User: I have a 126-residue nanobody designed against the Jg10024 protein of Pararge aegeria, or possibly one domain of it.

Target: MTVGTSYNTRLIWQEKSNYMAIPFKKRVKEVFYSDPAQQTIRGVIARDLDHSEGSASITAGGVGSSFVNIRLKSARGHSLNYQIEIYV

Starting nanobody: QVQLQESGGGLVQAGGSLRLSCAASGNISSIAMMGWYRQAPGKERELVASIFSGVVTNYADSVKGRFTISRDNAKNTVYLQMNSLKPEDTAVYYCAAIPRGQAIQDPSRPSLYKYWGQGTQVTVSS

Predicted complex (target, then binder):
Amino acid sequence: MTVGTSYNTRLIWQEKSNYMAIPFKKRVKEVFYSDPAQQTIRGVIARDLDHSEGSASITAGGVGSSFVNIRLKSARGHSLNYQIEIYV
Amino acid sequence: QVQLQESGGGLVQAGGSLRLSCAASGNISSIAMMGWYRQAPGKERELVASIFSGVVTNYADSVKGRFTISRDNAKNTVYLQMNSLKPEDTAVYYCAAIPRGQAIQDPSRPSLYKYWGQGTQVTVSS
Repeated sequence: MTVGTSYNTRLIWQEKSNYMAIPFKKRVKEVFYSDPAQQTIRGVIARDLDHSEGSASITAGGVGSSFVNIRLKSARGHSLNYQIEIYV
Repeated sequence: QVQLQESGGGLVQAGGSLRLSCAASGNISSIAMMGWYRQAPGKERELVASIFSGVVTNYADSVKGRFTISRDNAKNTVYLQMNSLKPEDTAVYYCAAIPRGQAIQDPSRPSLYKYWGQGTQVTVSS
């Protein structure tokens, strides 16, 4: 998932979200970030490090806001392994 | 520094309602998430509800549909409206807050919360 731009921006935050598979279940996790200086987010990237059939979506905030909530879903019975990057 | 003060606890009969308030003071612009925890006698603290940036809410399964978290930005106050109360809701309820600048991947982890209130007792009689 890529929303906004990383061009002419600054990477202010980067984190991994990694969760083991549970048999027969999708993993659904949320990641919340709020910028301590309240800078306006210009880019959000969620990289699926396993190149899986999982998905990432912004459920609140994001580009134009100083915060973001990202929902990550795995395919059923698969792990979640994402790298999240925030650009301002 | 952020200070949190709970109010609104008390004794209520099963099926009744209460509204808890958590007033925040101090450097409140540094807060990313606020939540309500409860602790019954002999049990661990558990997250009841949380609100991120005043808009994104999350609830424990045991209270979904009965409890509502909300924020009054003008008063810097977070509310927990508790409806259809049951005896198992009896606990000390704590307001807690997470500062900005860190990723929050599991808001139910008490170690993420830097600021805690003193607690307010809620007792639900059968």

How does it sit?

Advisor: It lies across the target's β-strands, centred on F32 and S34. All structures and binding effects here are computed predictions, not measurements. Numbering is sequential along each chain and follows no antibody scheme.

In CDR3, the backbones of G101 and I104 hydrogen-bond to the backbones of target S34 and F32. Binder R100 bonds to target S34 and lies along D35, P36 and Q38. Binder A103 meets target W13, while binder Q105 bonds to target S17, Y19 and the K16 backbone and touches V31.

CDR1 sets M33 against target F32. In CDR2, F52 covers target F32, Y33, S34 and F67, S53 touches target F67, and V56 meets target F32 and N69. Each variant is compared with the parent, the best design up to that point.

User: What does Q105→F do?

Advisor: Predicted affinity is about the same. The glutamine's side-chain hydrogen bonds disappear, but the ring rests against target E15, S17 and V31, and its backbone bonds to target Y19. Packing may make up for the lost polar contacts. The parent keeps Q105.

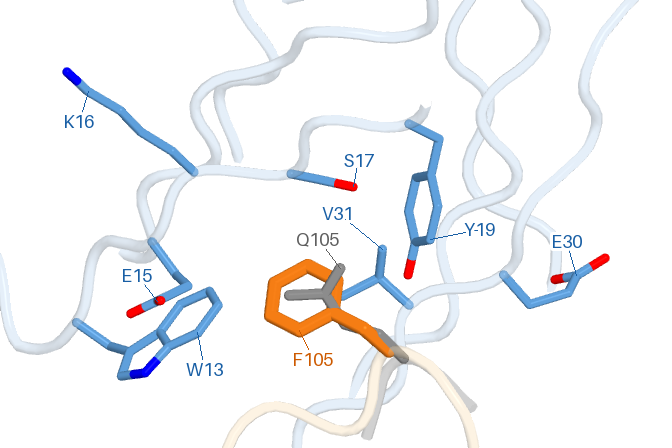
Q105→F near target E15, S17, Y19 and V31, with the old side chain gray, the new one orange and target residues blue. The close-ups each come from a single predicted structure, whose polar contacts are dashed; the discussion ignores those that don't recur across predictions.

User: And F52→V/R100→Y?

Advisor: This pair is predicted to weaken binding and is dropped. The variant has no reliable placement, so its contacts are unknown. Valine offers less surface to target F32 and F67, and tyrosine lacks arginine's flexible reach along target S34 to Q38. Either could be responsible.

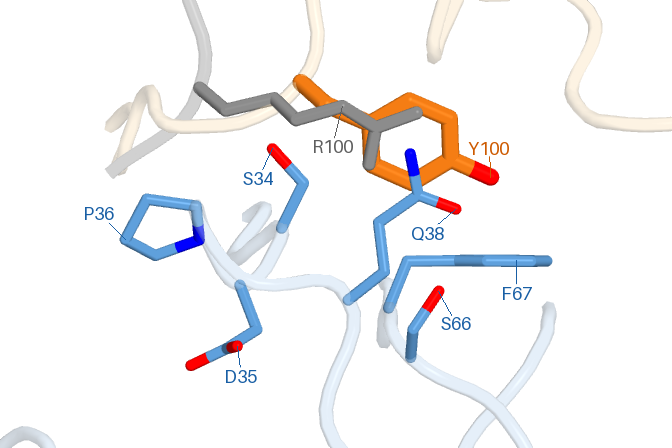
R100→Y beside target S34, D35, P36 and Q38.

User: How about R100→N/I104→M?

Advisor: It scores below the parent, which stays, and its position on the target is uncertain. Asparagine is probably too short to span R100's site. Methionine could keep the backbone bond to target F32, though it lacks the β-branching that suits isoleucine to strand pairing. The effects cannot be separated.

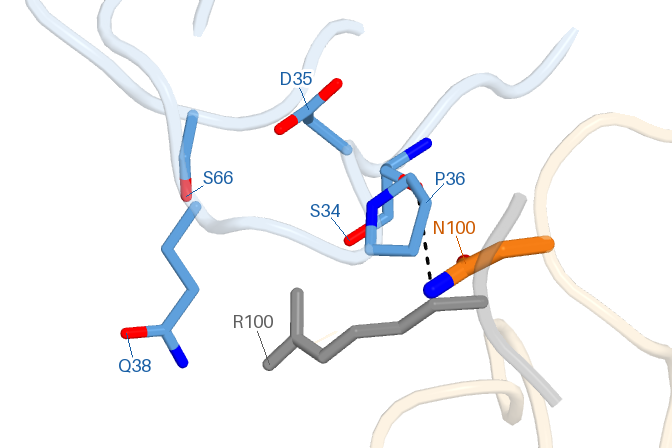
R100→N with target S34, D35, P36 and Q38.

User: What happens with R100→W/Q105→N?

Advisor: These are expected to hurt, and neither is kept. No dependable pose emerges. Tryptophan puts a rigid ring where arginine bonds to target S34, while asparagine, one carbon shorter than glutamine, may fall short of target S17 and Y19.

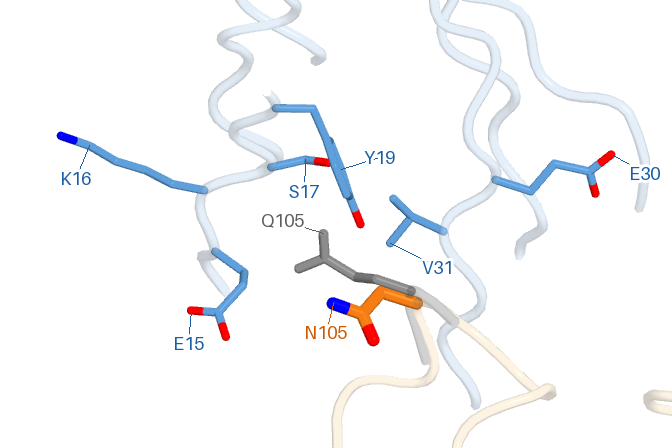
Q105→N laid onto the parent's pose, near target K16, S17 and Y19.

User: Does Q102→I matter?

Advisor: It scores level with the parent and is not adopted. Both side chains only graze target F32 and Y33, which may be why exchanging polar for hydrophobic does so little.

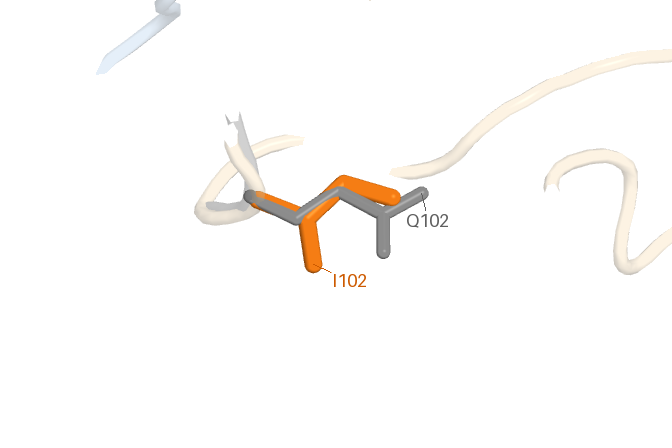
Q102→I, with no target residue close enough to draw.

User: What about I28→T?

Advisor: Predicted binding is essentially unchanged, so I28 remains. Neither residue makes lasting contact with the target from this part of CDR1.

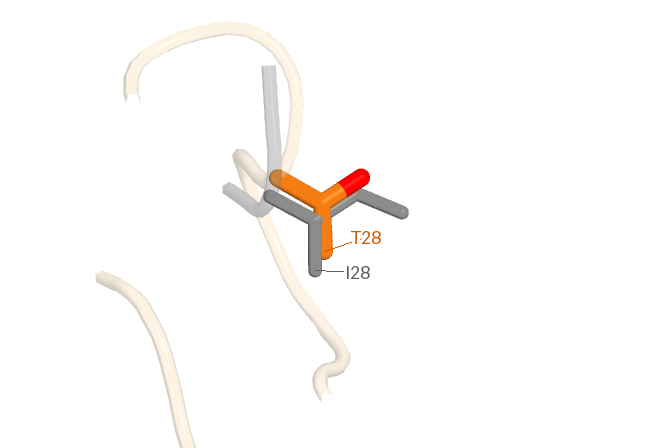
I28→T, with no target residue within drawing range.

User: And S53→N?

Advisor: The variant scores about even with the parent and is left aside. Asparagine touches target F67 as serine does, and its amide gains no hydrogen bond. Binder R100 also loses its contacts with target D35 and Q38, at no evident net cost.

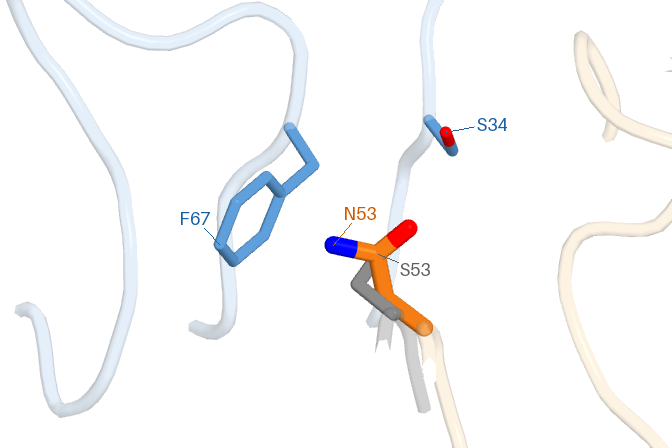
S53→N next to target S34 and F67.

User: How does V56→I/R100→Y fare?

Advisor: Predicted affinity is lower, with no settled binding mode, and the parent stands. Isoleucine adds just one carbon beside target F32 and N69. Tyrosine at 100 now appears in two lower-scoring variants, which casts suspicion on it without isolating it.

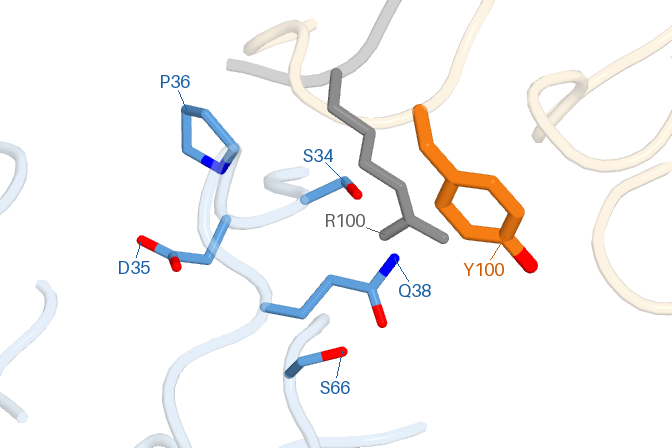
R100→Y among target S34, D35, P36, Q38 and S66.

User: What does A103→G do?

Advisor: It is predicted to strengthen binding and becomes the new parent. Alanine's methyl rests on target W13, whereas glycine only brushes target W13, E15, F32 and Y33. Meanwhile, binder Q105 gains a hydrogen bond to target E15. Glycine's backbone freedom may let the loop settle so that this bond can form.

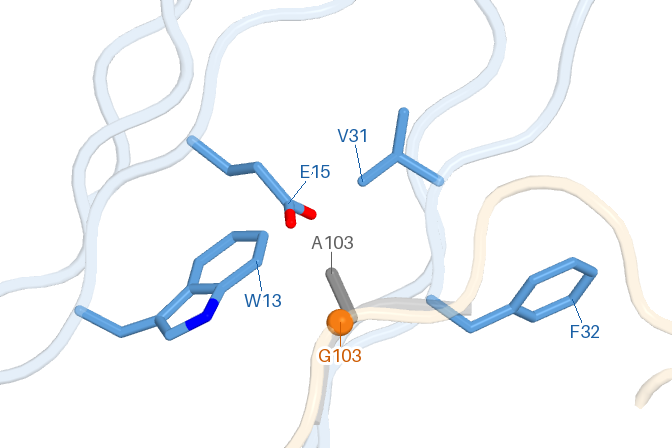
A103→G near target W13, E15, V31 and F32.

User: On that parent, what about F52→V/R100→S?

Advisor: Together they are predicted to destabilize the complex severely, and both are discarded. The nanobody cannot be placed with confidence. Two large side chains shrink at once, plausibly leaving both the target's F32 and F67 patch and its D35 to Q38 loop poorly covered.

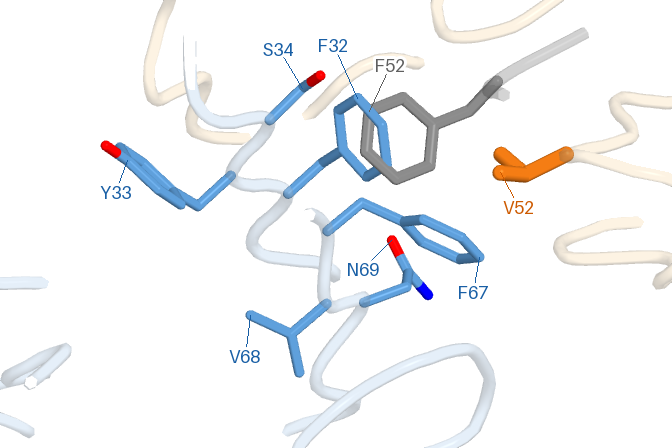
F52→V facing target F32, Y33, S34 and F67.

User: And Q102→T/Q105→P?

Advisor: This scores far below the parent and is not retained. Its pose is unresolved. Proline cannot reproduce Q105's bonds to target E15, K16, S17 and Y19, and it constrains the backbone beside binder I104. That makes it the likelier cause, since position 102 tolerates isoleucine, but threonine is not cleared.

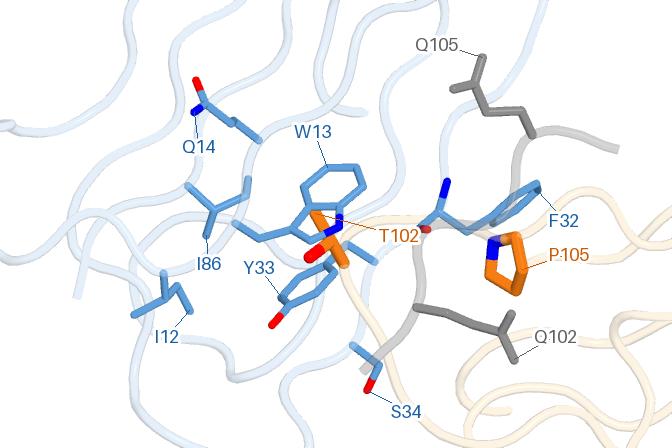
Q102→T/Q105→P laid onto the parent's pose, with target W13, F32, Y33 and S34.

User: What comes of S29→E/F52→W?

Advisor: Predicted affinity is much lower, so the parent is unchanged. No trustworthy arrangement appears. Binder S29 only skims target Q38, while F52 is central, so the larger tryptophan may crowd target F32 and F67. The added negative charge could also contribute.

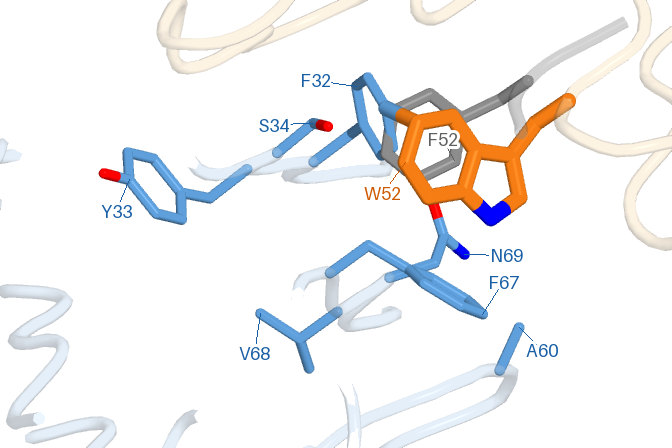
F52→W with target F32, Y33, S34, F67 and N69.

User: How about S53→G/Q105→L?

Advisor: The pair is expected to hurt badly and is set aside, with its docking unclear. Glycine removes the side chain touching target F67, and leucine cannot make Q105's side-chain hydrogen bonds. Phenylalanine cannot either, yet it is tolerated in the starting design, so lost polarity may not be the whole explanation.

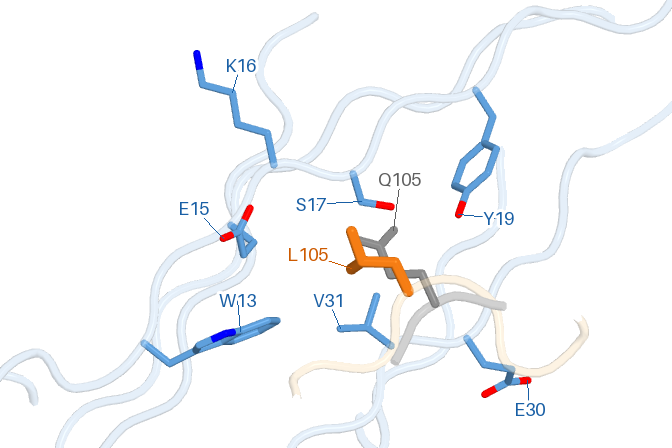
Q105→L near target E15, K16, S17 and Y19.

User: What does R100→M/G103→L do?

Advisor: It makes no clear difference to predicted binding, and the parent stays. Methionine keeps contact with target S34 and P36 but gives up the hydrogen bond and the contacts with D35 and Q38. Leucine reaches target W13, E15, V31 and I84. Elsewhere, binder Q102 meets target W13, binder P107 meets target F32, and the Q105 backbone bonds to target Y19. These gains may offset the losses at 100.

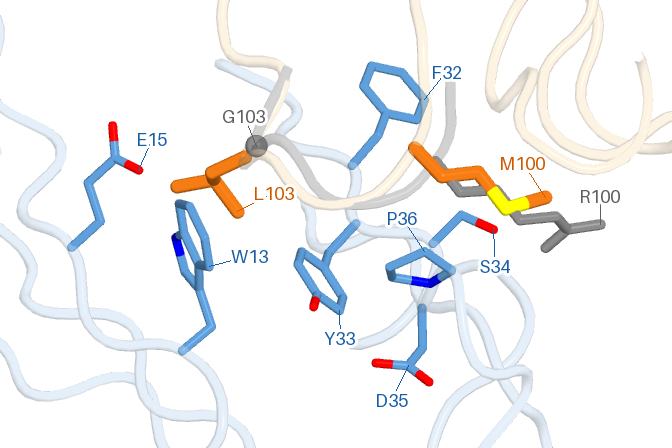
R100→M/G103→L with target W13, E15, F32, S34 and P36.

User: And R100→L by itself?

Advisor: This is predicted to weaken binding sharply, leaving no credible pose, so R100 is kept. Leucine has neither the charge to complement target D35 nor a side-chain donor for target S34. Methionine lacks these too, but may be accommodated because it is unbranched, or because L103 accompanies it.

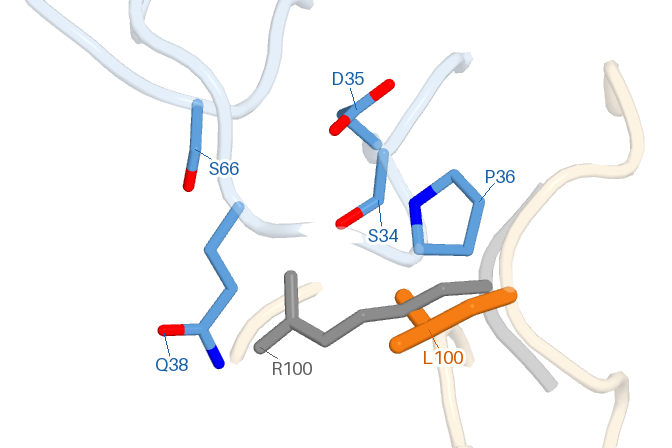
R100→L beside target S34, D35, P36 and Q38.

User: What about G101→L?

Advisor: It scores far lower than the parent, which retains glycine. The variant's placement is unreliable. G101 bonds backbone to backbone with target S34, and that close approach may need a conformation, or a lack of bulk, that leucine cannot offer.

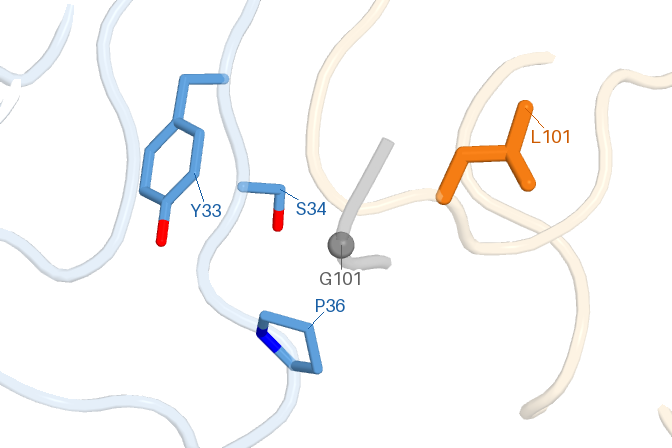
G101→L near target Y33, S34 and P36.

User: And V56→T/G101→N?

Advisor: A large drop in affinity is predicted, and neither substitution carries forward. The complex is poorly defined. Threonine places a hydroxyl where valine meets target F32 and N69, and asparagine adds a side chain at 101. The leucine result makes that second change suspect, though threonine may share the cost.

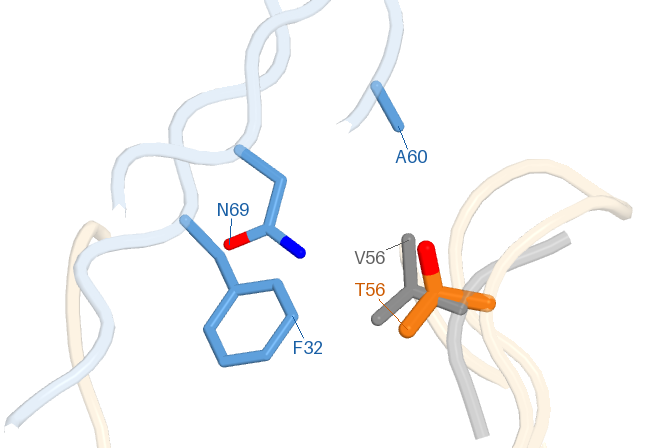
V56→T with target F32, A60 and N69.

User: How does G103→D fare?

Advisor: It is predicted to destabilize the complex strongly, so G103 stays. There is no firm pose to inspect. Size alone seems an unlikely cause, because leucine fits here alongside M100. More plausibly, aspartate is repelled by target E15 and poorly solvated beside W13.

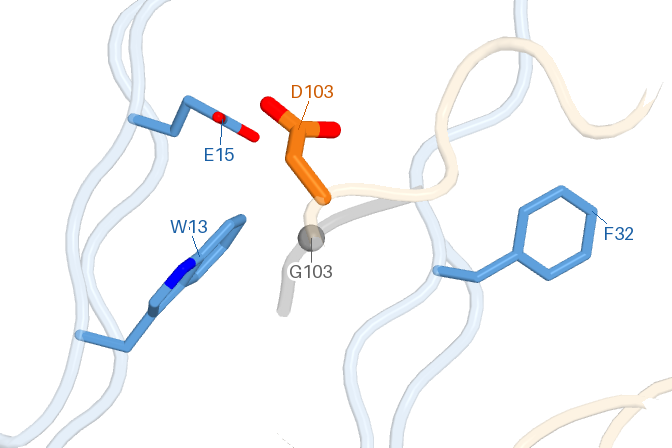
G103→D laid onto the parent's pose, near target W13, E15 and F32.

User: What happens with S53→H/Q102→I?

Advisor: This variant is predicted to strengthen binding greatly and becomes the parent. Histidine keeps serine's contact with target F67, and also lies against target S34 and hydrogen-bonds to it. Binder R100 trades its S34 bond for bonds to target S66 and the D35 backbone. Binder F52 leaves target Y33 and S34 and gains V68.

I102 still only grazes target F32 and Y33, and that substitution alone is neutral in the starting design. This points toward histidine, whose ring can both pack and hydrogen-bond, although neither change is isolated on the G103 parent.

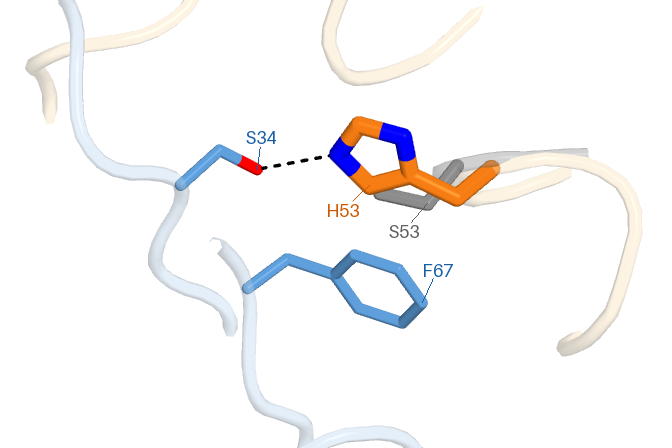
S53→H beside target S34 and F67.

User: Which design is best overall?

Advisor: The one carrying S53→H/Q102→I/A103→G. It scores far above the start, and its predicted interface is moderately confident.

Final nanobody: QVQLQESGGGLVQAGGSLRLSCAASGNISSIAMMGWYRQAPGKERELVASIFHGVVTNYADSVKGRFTISRDNAKNTVYLQMNSLKPEDTAVYYCAAIPRGIGIQDPSRPSLYKYWGQGTQVTVSS

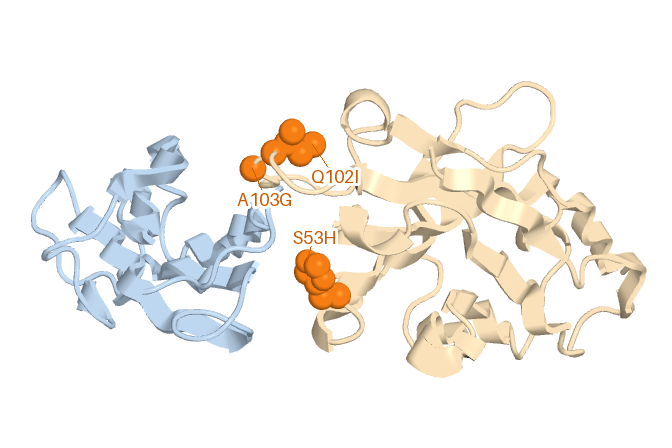
The whole final complex, with the target pale blue, the binder pale orange and side chains that differ from the start as orange spheres.

User: So what does this target want from a binder?

Advisor: The predictions favor a CDR3 that pairs with the target backbone at F32 and S34, through I104 and a glycine at 101. Around that pairing, they favor hydrophobic cover for target F32 and F67, supplied by binder M33, F52, V55 and V56. F52 and V56 change only in pairs, so their individual requirements are less certain.

On the polar side, they favor a long, flexible arginine at 100 along the target's D35 to Q38 loop, and histidine at 53, apparently bridging target S34 and F67. Glutamine at 105 bonds to target E15, K16, S17 and Y19, although phenylalanine scores similarly in the starting design. Glycine is preferred over alanine at 103, while 28 and 102 tolerate the single substitutions made there.

The predictions disfavor leucine at 100 or 101 and aspartate at 103, near target E15. More tentatively, because the evidence comes from paired substitutions, they argue against short or aromatic residues at 100, resizing F52, and proline at 105.